# Binding the UPF0311 protein A2W34_03025 with a helical minibinder

This site on A2W34_03025, a UPF0311 protein from unclassified Chloroflexota, mixes prolines, methionine and aromatic rings with charges of both signs. A binder has to cover the nonpolar surface while leaving the polar groups either paired or in water.

Target sequence: MDEPRFEPLFDMKVELEPPQMIGQTPQGNRQIFYVRSGTFEGPRMKGEVLPGGGDWFLLRPDNVGELDVRGTLKTHDDALIYATYRGIFSASQEAWEKIYRGDPVDRDQYYFYTAPMFQTSAPAYLWLNRILAVGIGSPVPGGVSYQVFALA

Starting 64-residue binder: SERRRRLAKLSPEERERQLQMYGAYLQNEIQNAVVAAGGDPDDPSVQRVAAEAARKFEETLREL

Computed backbone of the complex, before any changes:
Amino acid sequence: MDEPRFEPLFDMKVELEPPQMIGQTPQGNRQIFYVRSGTFEGPRMKGEVLPGGGDWFLLRPDNVGELDVRGTLKTHDDALIYATYRGIFSASQEAWEKIYRGDPVDRDQYYFYTAPMFQTSAPAYLWLNRILAVGIGSPVPGGVSYQVFALA
Amino acid sequence: SERRRRLAKLSPEERERQLQMYGAYLQNEIQNAVVAAGGDPDDPSVQRVAAEAARKFEETLREL
Repeated sequence: MDEPRFEPLFDMKVELEPPQMIGQTPQGNRQIFYVRSGTFEGPRMKGEVLPGGGDWFLLRPDNVGELDVRGTLKTHDDALIYATYRGIFSASQEAWEKIYRGDPVDRDQYYFYTAPMFQTSAPAYLWLNRILAVGIGSPVPGGVSYQVFALA
Repeated sequence: SERRRRLAKLSPEERERQLQMYGAYLQNEIQNAVVAAGGDPDDPSVQRVAAEAARKFEETLREL
């Protein structure tokens, strides 16, 4: 029986600007979070999350949030990596309020997972173009953090 | 309080961003209530949401 295996890729912390609340649209409640800064570090790569990226987040009427993220990673050895991901961030209305207020929320009060994909031309990181990854997300004050794993 | 202790660990810039995030969330709730009331900001349901949002934000400010 083949079972999926995951290996640590990196941990990432992202500081976000306060959201641009587009508000209630026919598609749902639209909120745009621009990246202010970030860092990532793992066994094979480390560096910074560059400004200019963002999350075109959609909060549905059923309290499910849909992430739509695009950004640039810059490694400590100056490689540029385009990262993009979709994800699901589901929580009760009460848990959402705690998240936005910056209160602690137990991991069992939300479901926050992502499917990152990477593109790069940097020779040392070409293997990123050929993998699938998953991220475990957590809200933190002023932003989000992720534990990212590569499917092996 | 627990919130006050956690907030004390943040830099001034981090606290400001978190307050702005919460303020944006509360304003969005008021807007949602207006939409649900057919666009009438004077509807009693909107007034209740707005009063509650103001109370919540004031409480958060007092813990700084």

The structures and binding effects below all come from computation and would need checking at the bench. Each variant is compared with the baseline, meaning the best design so far.

## The central helix and its neighbours

If M21Q and Q31L go ahead, the baseline is predicted to remain the far better binder. In helix 2, binder M21 rests against target L16, P18, P19 and G142, while binder Q31 only grazes the target. The variant cannot be placed reliably, but a polar amide on that nonpolar patch is the likelier culprit.

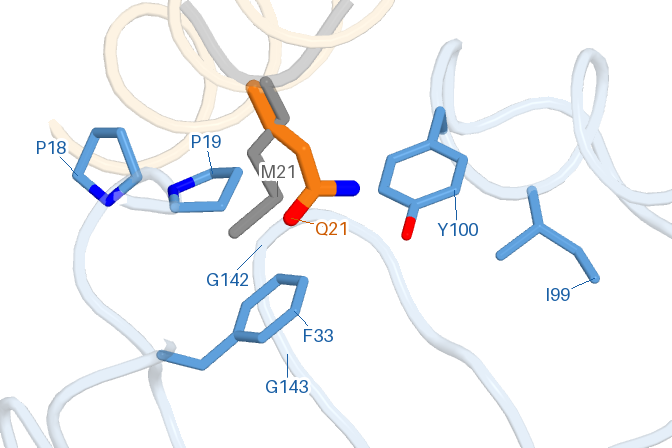
Binder M21Q near target P18, P19, F33 and Y100, with the old side chain gray, the new one orange and target residues blue. The close-ups each come from a single predicted structure, whose polar contacts are dashed; a bond that most other predictions lack is treated as absent in the text.

Y22F with Y25F is worth a look, because it leaves predicted binding about where it was. Binder position 22 loses its hydrogen bond to target E97 but gains a backbone one to target Y100. Both rings still lie against the target helix, and binder F25 also reaches target W96. The hydroxyls appear dispensable, though neither replacement is kept.

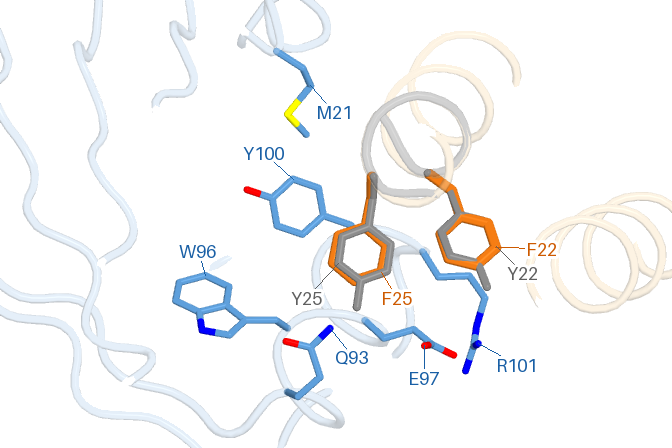
Binder Y22F and Y25F with target W96, E97, Y100 and R101.

It seems from the modelling that the Q18A, N28E variant binds far less strongly than the baseline. Binder Q18 hydrogen-bonds to the backbone of target Y100 and G142, and binder N28 to target N29. Alanine has no polar side chain and glutamate adds length and charge, so either could hurt. There is no dependable structure to inspect.

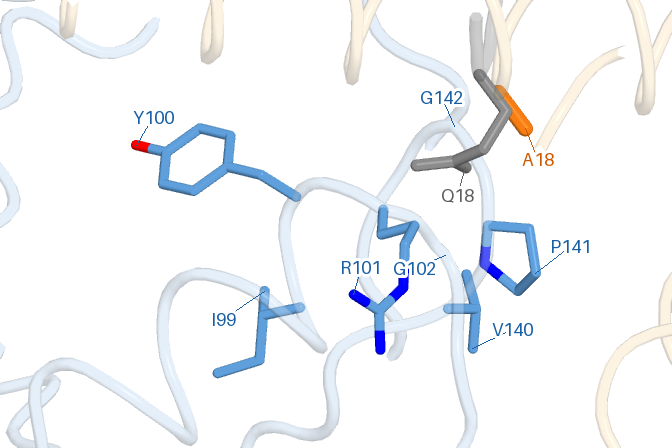
Binder Q18A with target Y100, R101, G102 and G142.

If Q20F and A24M go in, the baseline is expected to bind better. Binder position 20 still meets target P18, but position 24 gives up target P19 and keeps only target M21. Meanwhile the binder's own M21 loses target L16, P18 and G142. The added bulk may prop the helix away from that patch.

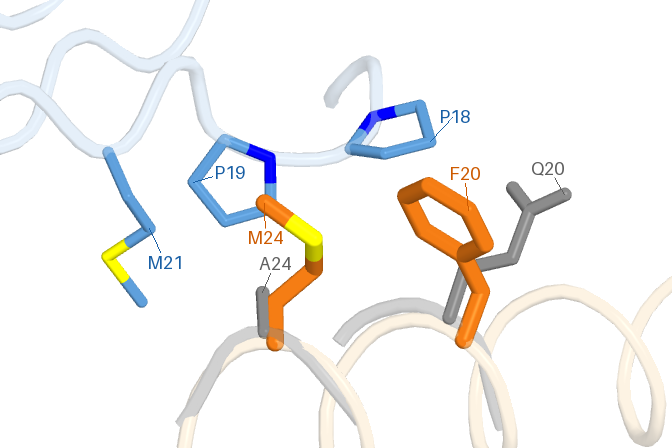
Binder Q20F and A24M with target P18, P19 and M21.

Y22R, A24W and K56I are worth examining, because together they severely impair predicted binding. They remove binder Y22's ring from beside target R101, put a large indole where alanine fits against target P19 and M21, and eliminate the salt bridge from helix 3's K56 to target E97. Repulsion, crowding and lost charge pairing are all plausible, but the bound arrangement is uncertain.

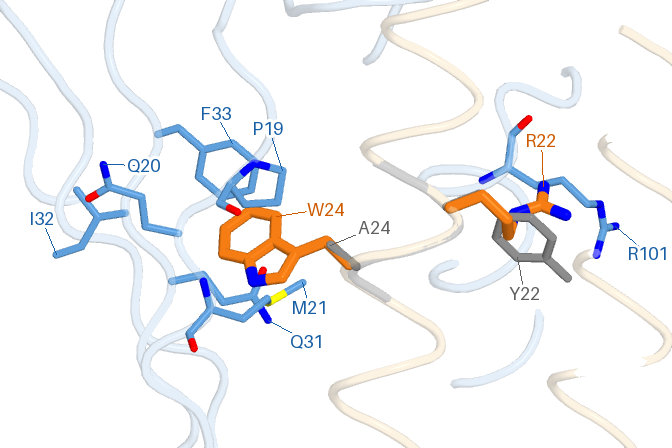
Binder Y22R and A24W, laid onto the baseline pose, with target P19, M21, F33 and R101.

The R17E, N28E variant seems, by prediction, to bind much more weakly than the baseline. Binder R17 forms a salt bridge with target E15, so reversing its charge could set two acids against each other. No trustworthy complex emerges, however, and N28E also appears in an earlier heavy loss, so the reversal cannot take sole blame.

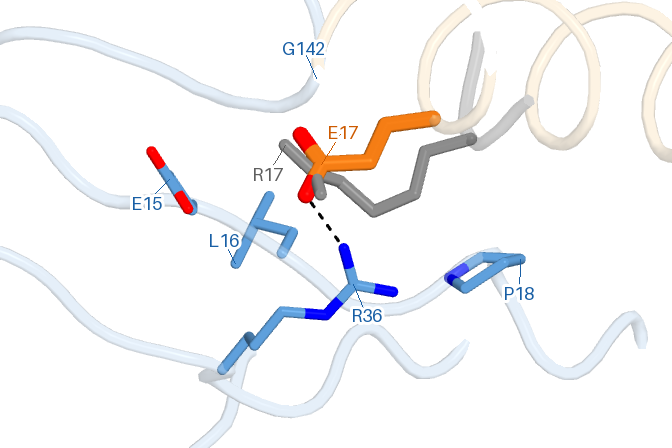
Binder R17E with target E15, P18 and R36.

With Y22E and K56Y in place, the baseline should be far ahead in computed binding. Both original binder residues contact target E97. The variant puts an acid near that glutamate while removing the lysine that balances it, which looks electrostatically costly, although the model settles on no clear placement.

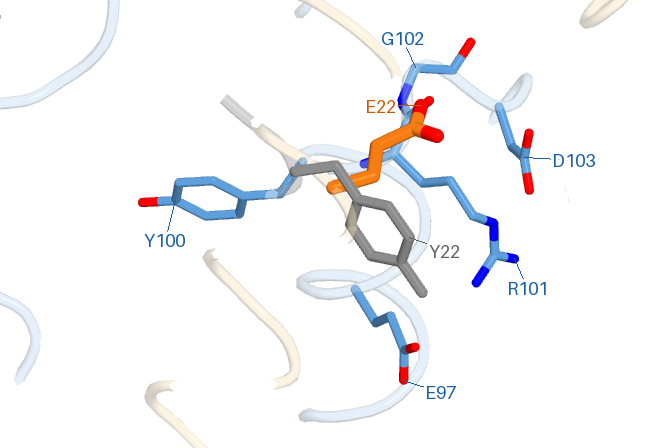
Binder Y22E, overlaid on the baseline pose, with target E97, Y100 and R101.

Q18T, Y22F and K56Y deserve a look, because the combination sharply reduces predicted binding. Its geometry is unresolved. Y22F is tolerated alongside Y25F, so suspicion falls on the others: threonine may be too short for binder Q18's hydrogen bonds to the target backbone, and tyrosine cannot replace the salt bridge to target E97.

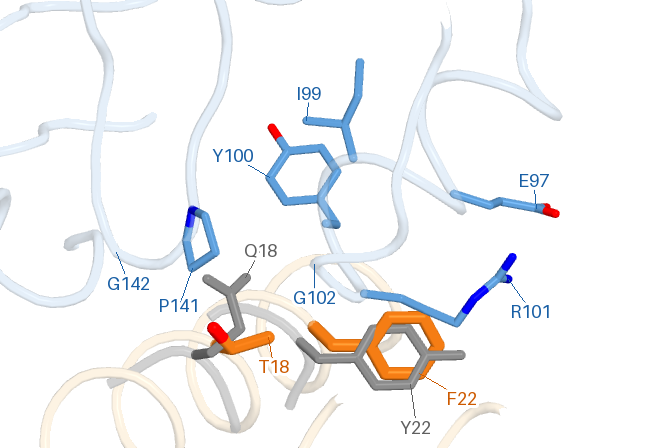
Binder Q18T and Y22F with target E97, Y100, R101 and G142.

## The middle of the binding face

It seems that the M21W, Y25F, E29Q variant binds more strongly than the baseline in the prediction. Binder W21 keeps methionine's partners and adds target E17, F33 and Y100, suggesting that the broad indole better fills the space between the target's strands and helix. Binder F25 stays against target E97 and Y100.

E29Q removes a negative charge near target E97 at the cost of a hydrogen bond to target Q93, and binder Q18 loses its bond to target Y100. Tryptophan is a tempting explanation, but charge relief may contribute too. All three replacements enter the new baseline.

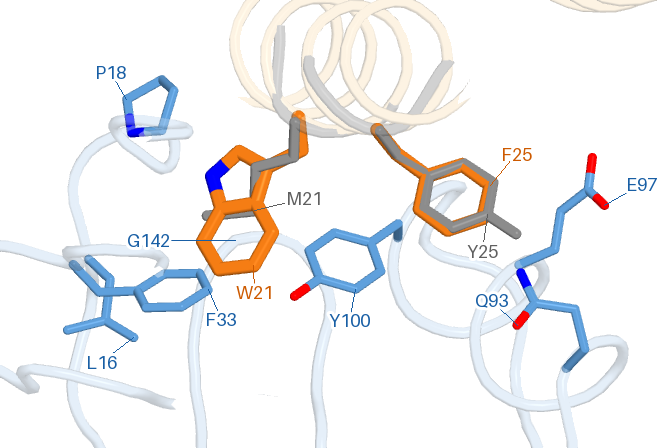
Binder M21W and Y25F with target L16, P18, F33, E97 and Y100.

If A24N and F25Y go ahead, the new baseline is predicted to be roughly matched. Binder N24 trades alanine's nonpolar contacts for a hydrogen bond to the backbone of target P19, perhaps an even exchange. The ring at binder position 25 meets target E97 and Y100 with or without its hydroxyl. The baseline stays.

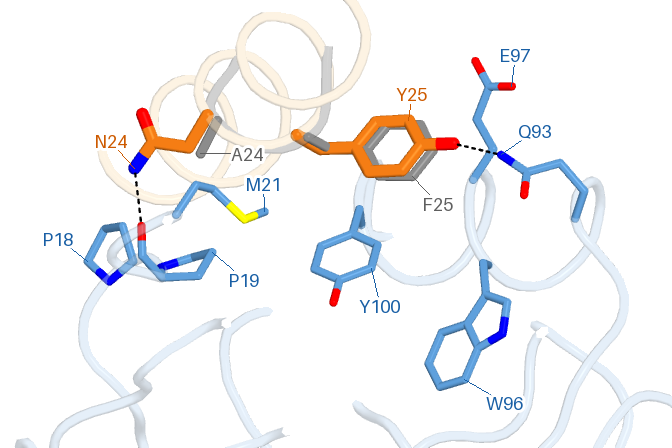
Binder A24N and F25Y with target P19, M21, E97 and Y100.

Q20S with L26W is worth noting, because it hardly moves predicted binding. Binder S20 still reaches target P18, and binder W26 only brushes target E97, so most of its ring probably goes unused at the interface. Neither is carried forward.

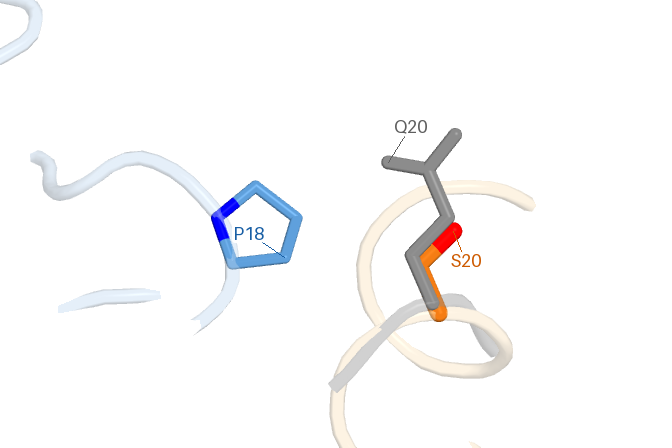
Binder Q20S with target P18.

The R17N, Y22N, N28M variant appears to bind far less strongly than the baseline in the calculation. It removes the binder's charge partner for target E15, its ring against target E97 and R101, and one of its hydrogen-bonding amides at target N29. With losses so widespread and no reliable docking, their effects cannot be separated.

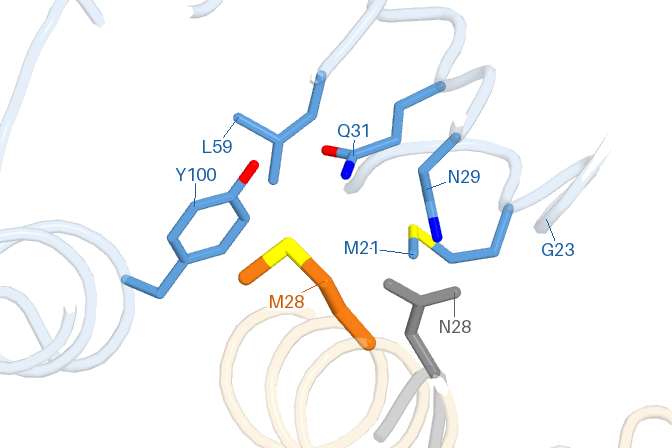
Binder N28M with target M21, N29 and Q31.

If W21L and F25K are made, the baseline is expected to be the better binder by a wide margin. Leucine is unlikely to span everything binder W21 covers, from target P18 to Y100. Lysine might pair with target E97 but offers no flat face to target Y100. Lost aromatic packing is a reasonable guess, given that the variant finds no convincing fit.

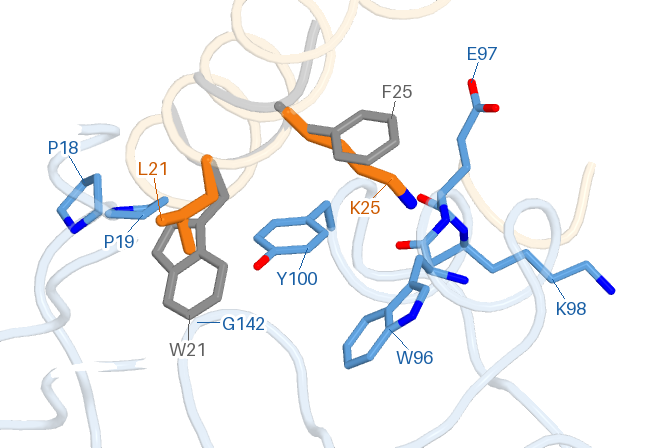
Binder W21L and F25K, placed on the baseline pose, with target P18, P19, E97 and Y100.

## The flanking helices and the rim

N28K with T60I is worth a look, because it impairs predicted binding. Binder K28 still touches target M21 and N29, but the hydrogen bonds to target N29 from binder positions 28 and 32 both disappear. Binder I60, like threonine, merely skims target R101, so the disrupted amide network is the more likely cause.

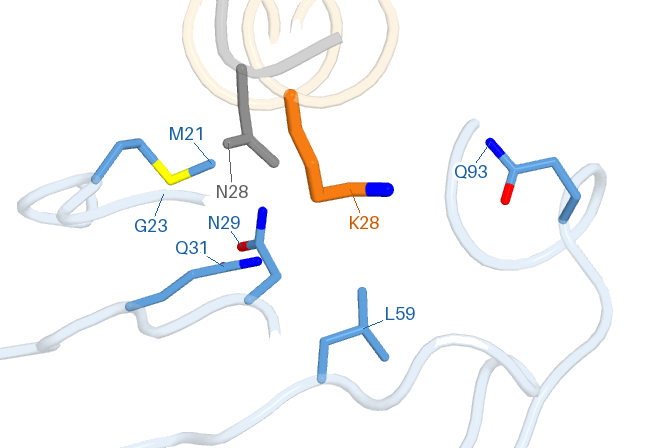
Binder N28K with target M21, N29 and L59.

It seems that the R3H, Q31V variant has far weaker predicted binding than the baseline. In helix 1, binder H3 exchanges a salt bridge with target D103 for hydrogen bonds to target R101 and D103, while binder position 31 loses a marginal touch on target M21. These contacts do not explain so large a drop. Valine's poor fit to helical backbones may play a part.

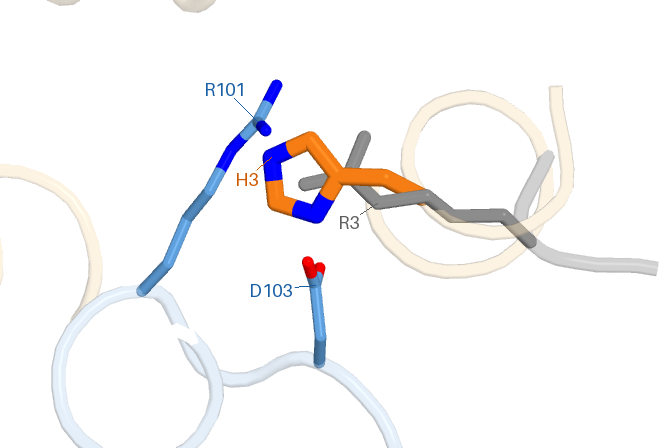
Binder R3H with target R101 and D103.

If L7F and T60F go ahead, the baseline is predicted to be outperformed. From helix 3, binder F60 settles against target R101, which threonine scarcely reaches, and binder F7 approaches it lightly from helix 1. Binder Q18 also regains its hydrogen bond to the backbone of target Y100. Aromatic faces suit arginine's flat, charged tip, which may explain the gain, though neither replacement is tested alone. Both join the baseline.

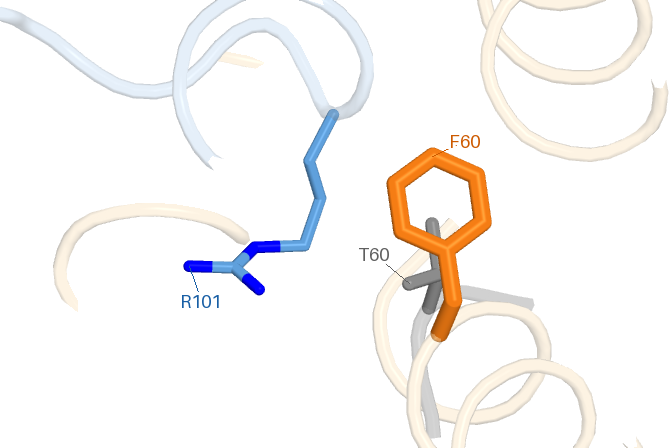
Binder T60F with target R101.

## Along helix 2 and out to its ends

E13S, F25G and N28F merit attention, because together they weaken computed binding. Binder G25 has no ring to lay against target W96, E97 and Y100, and glycine tends to loosen helices. Binder F28 reaches target N29, L59 and W96, but both hydrogen bonds to target N29 are lost. The new packing apparently fails to compensate. Binder position 13 stays off the interface.

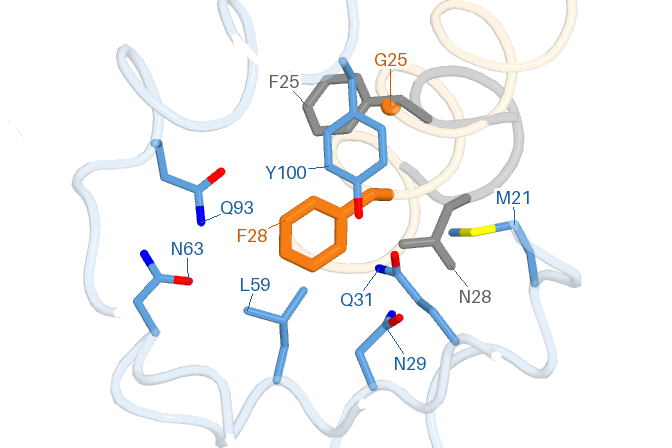
Binder F25G and N28F with target M21, N29, L59 and Y100.

The R3N, E13K, V35M variant seems to bind about as strongly as the baseline in the model. Binder N3 loses the salt bridge to target D103, binder M35 leaves target Q24, and binder K13 has no lasting partner. These peripheral contacts look expendable, which argues against the lost salt bridge alone explaining the R3H, Q31V result. The baseline is unchanged.

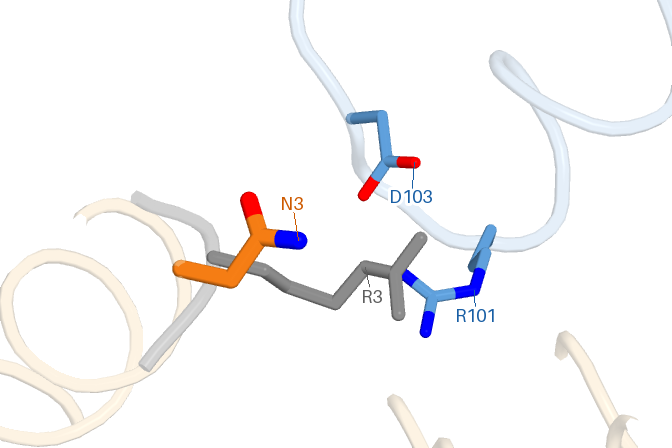
Binder R3N with target R101 and D103.

If R17H and K56N go in, the baseline is predicted to remain the better binder. Binder H17 lies against target E15, P18, R36 and G142, and both it and binder W21 hydrogen-bond to the backbone of target L16. However, the salt bridges to target E15 and E97 are gone, and their loss may outweigh the new contacts.

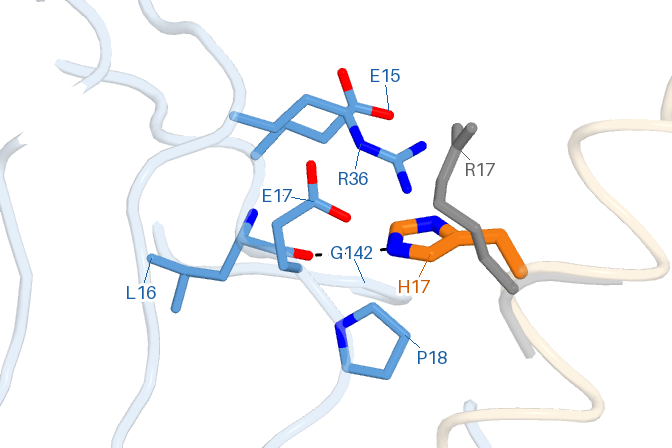
Binder R17H with target E15, L16, P18 and R36.

## The whole interface

The best design carries L7F, M21W, Y25F, E29Q and T60F. It is predicted to bind far better than the start, and its interface is modelled with confidence.

Final sequence: SERRRRFAKLSPEERERQLQWYGAFLQNQIQNAVVAAGGDPDDPSVQRVAAEAARKFEEFLREL

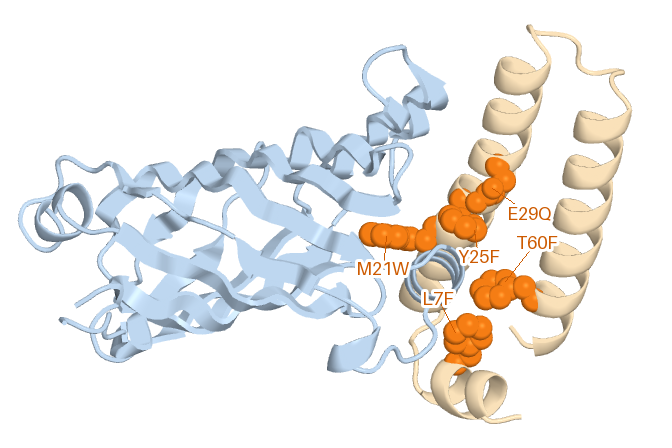
The final complex, with the target pale blue, the binder pale orange and side chains that differ from the start as orange spheres.

The predictions favor an aromatic centre on helix 2: tryptophan at binder position 21 for the patch around target L16, P18, P19 and F33, and rings at binder positions 22 and 25 for the target helix. Tyrosine and phenylalanine both appear acceptable at those two. Phenylalanines at binder positions 7 and 60 are favored as a pair near target R101.

Around that centre, they favor binder Q18 for the target backbone, binder N28 and N32 for target N29, and binder R17 and K56 for target E15 and E97. Binder position 24 fares best with a compact side chain, and neutral Q29 avoids a like charge near target E97. Binder positions 13, 26 and 35 look more forgiving.

Because every variant combines replacements, these preferences are inferences. With that caveat, the predictions argue against stripping the central rings, crowding binder position 24, breaking the amide hydrogen bonds, or removing the positive partners of target E15 and E97.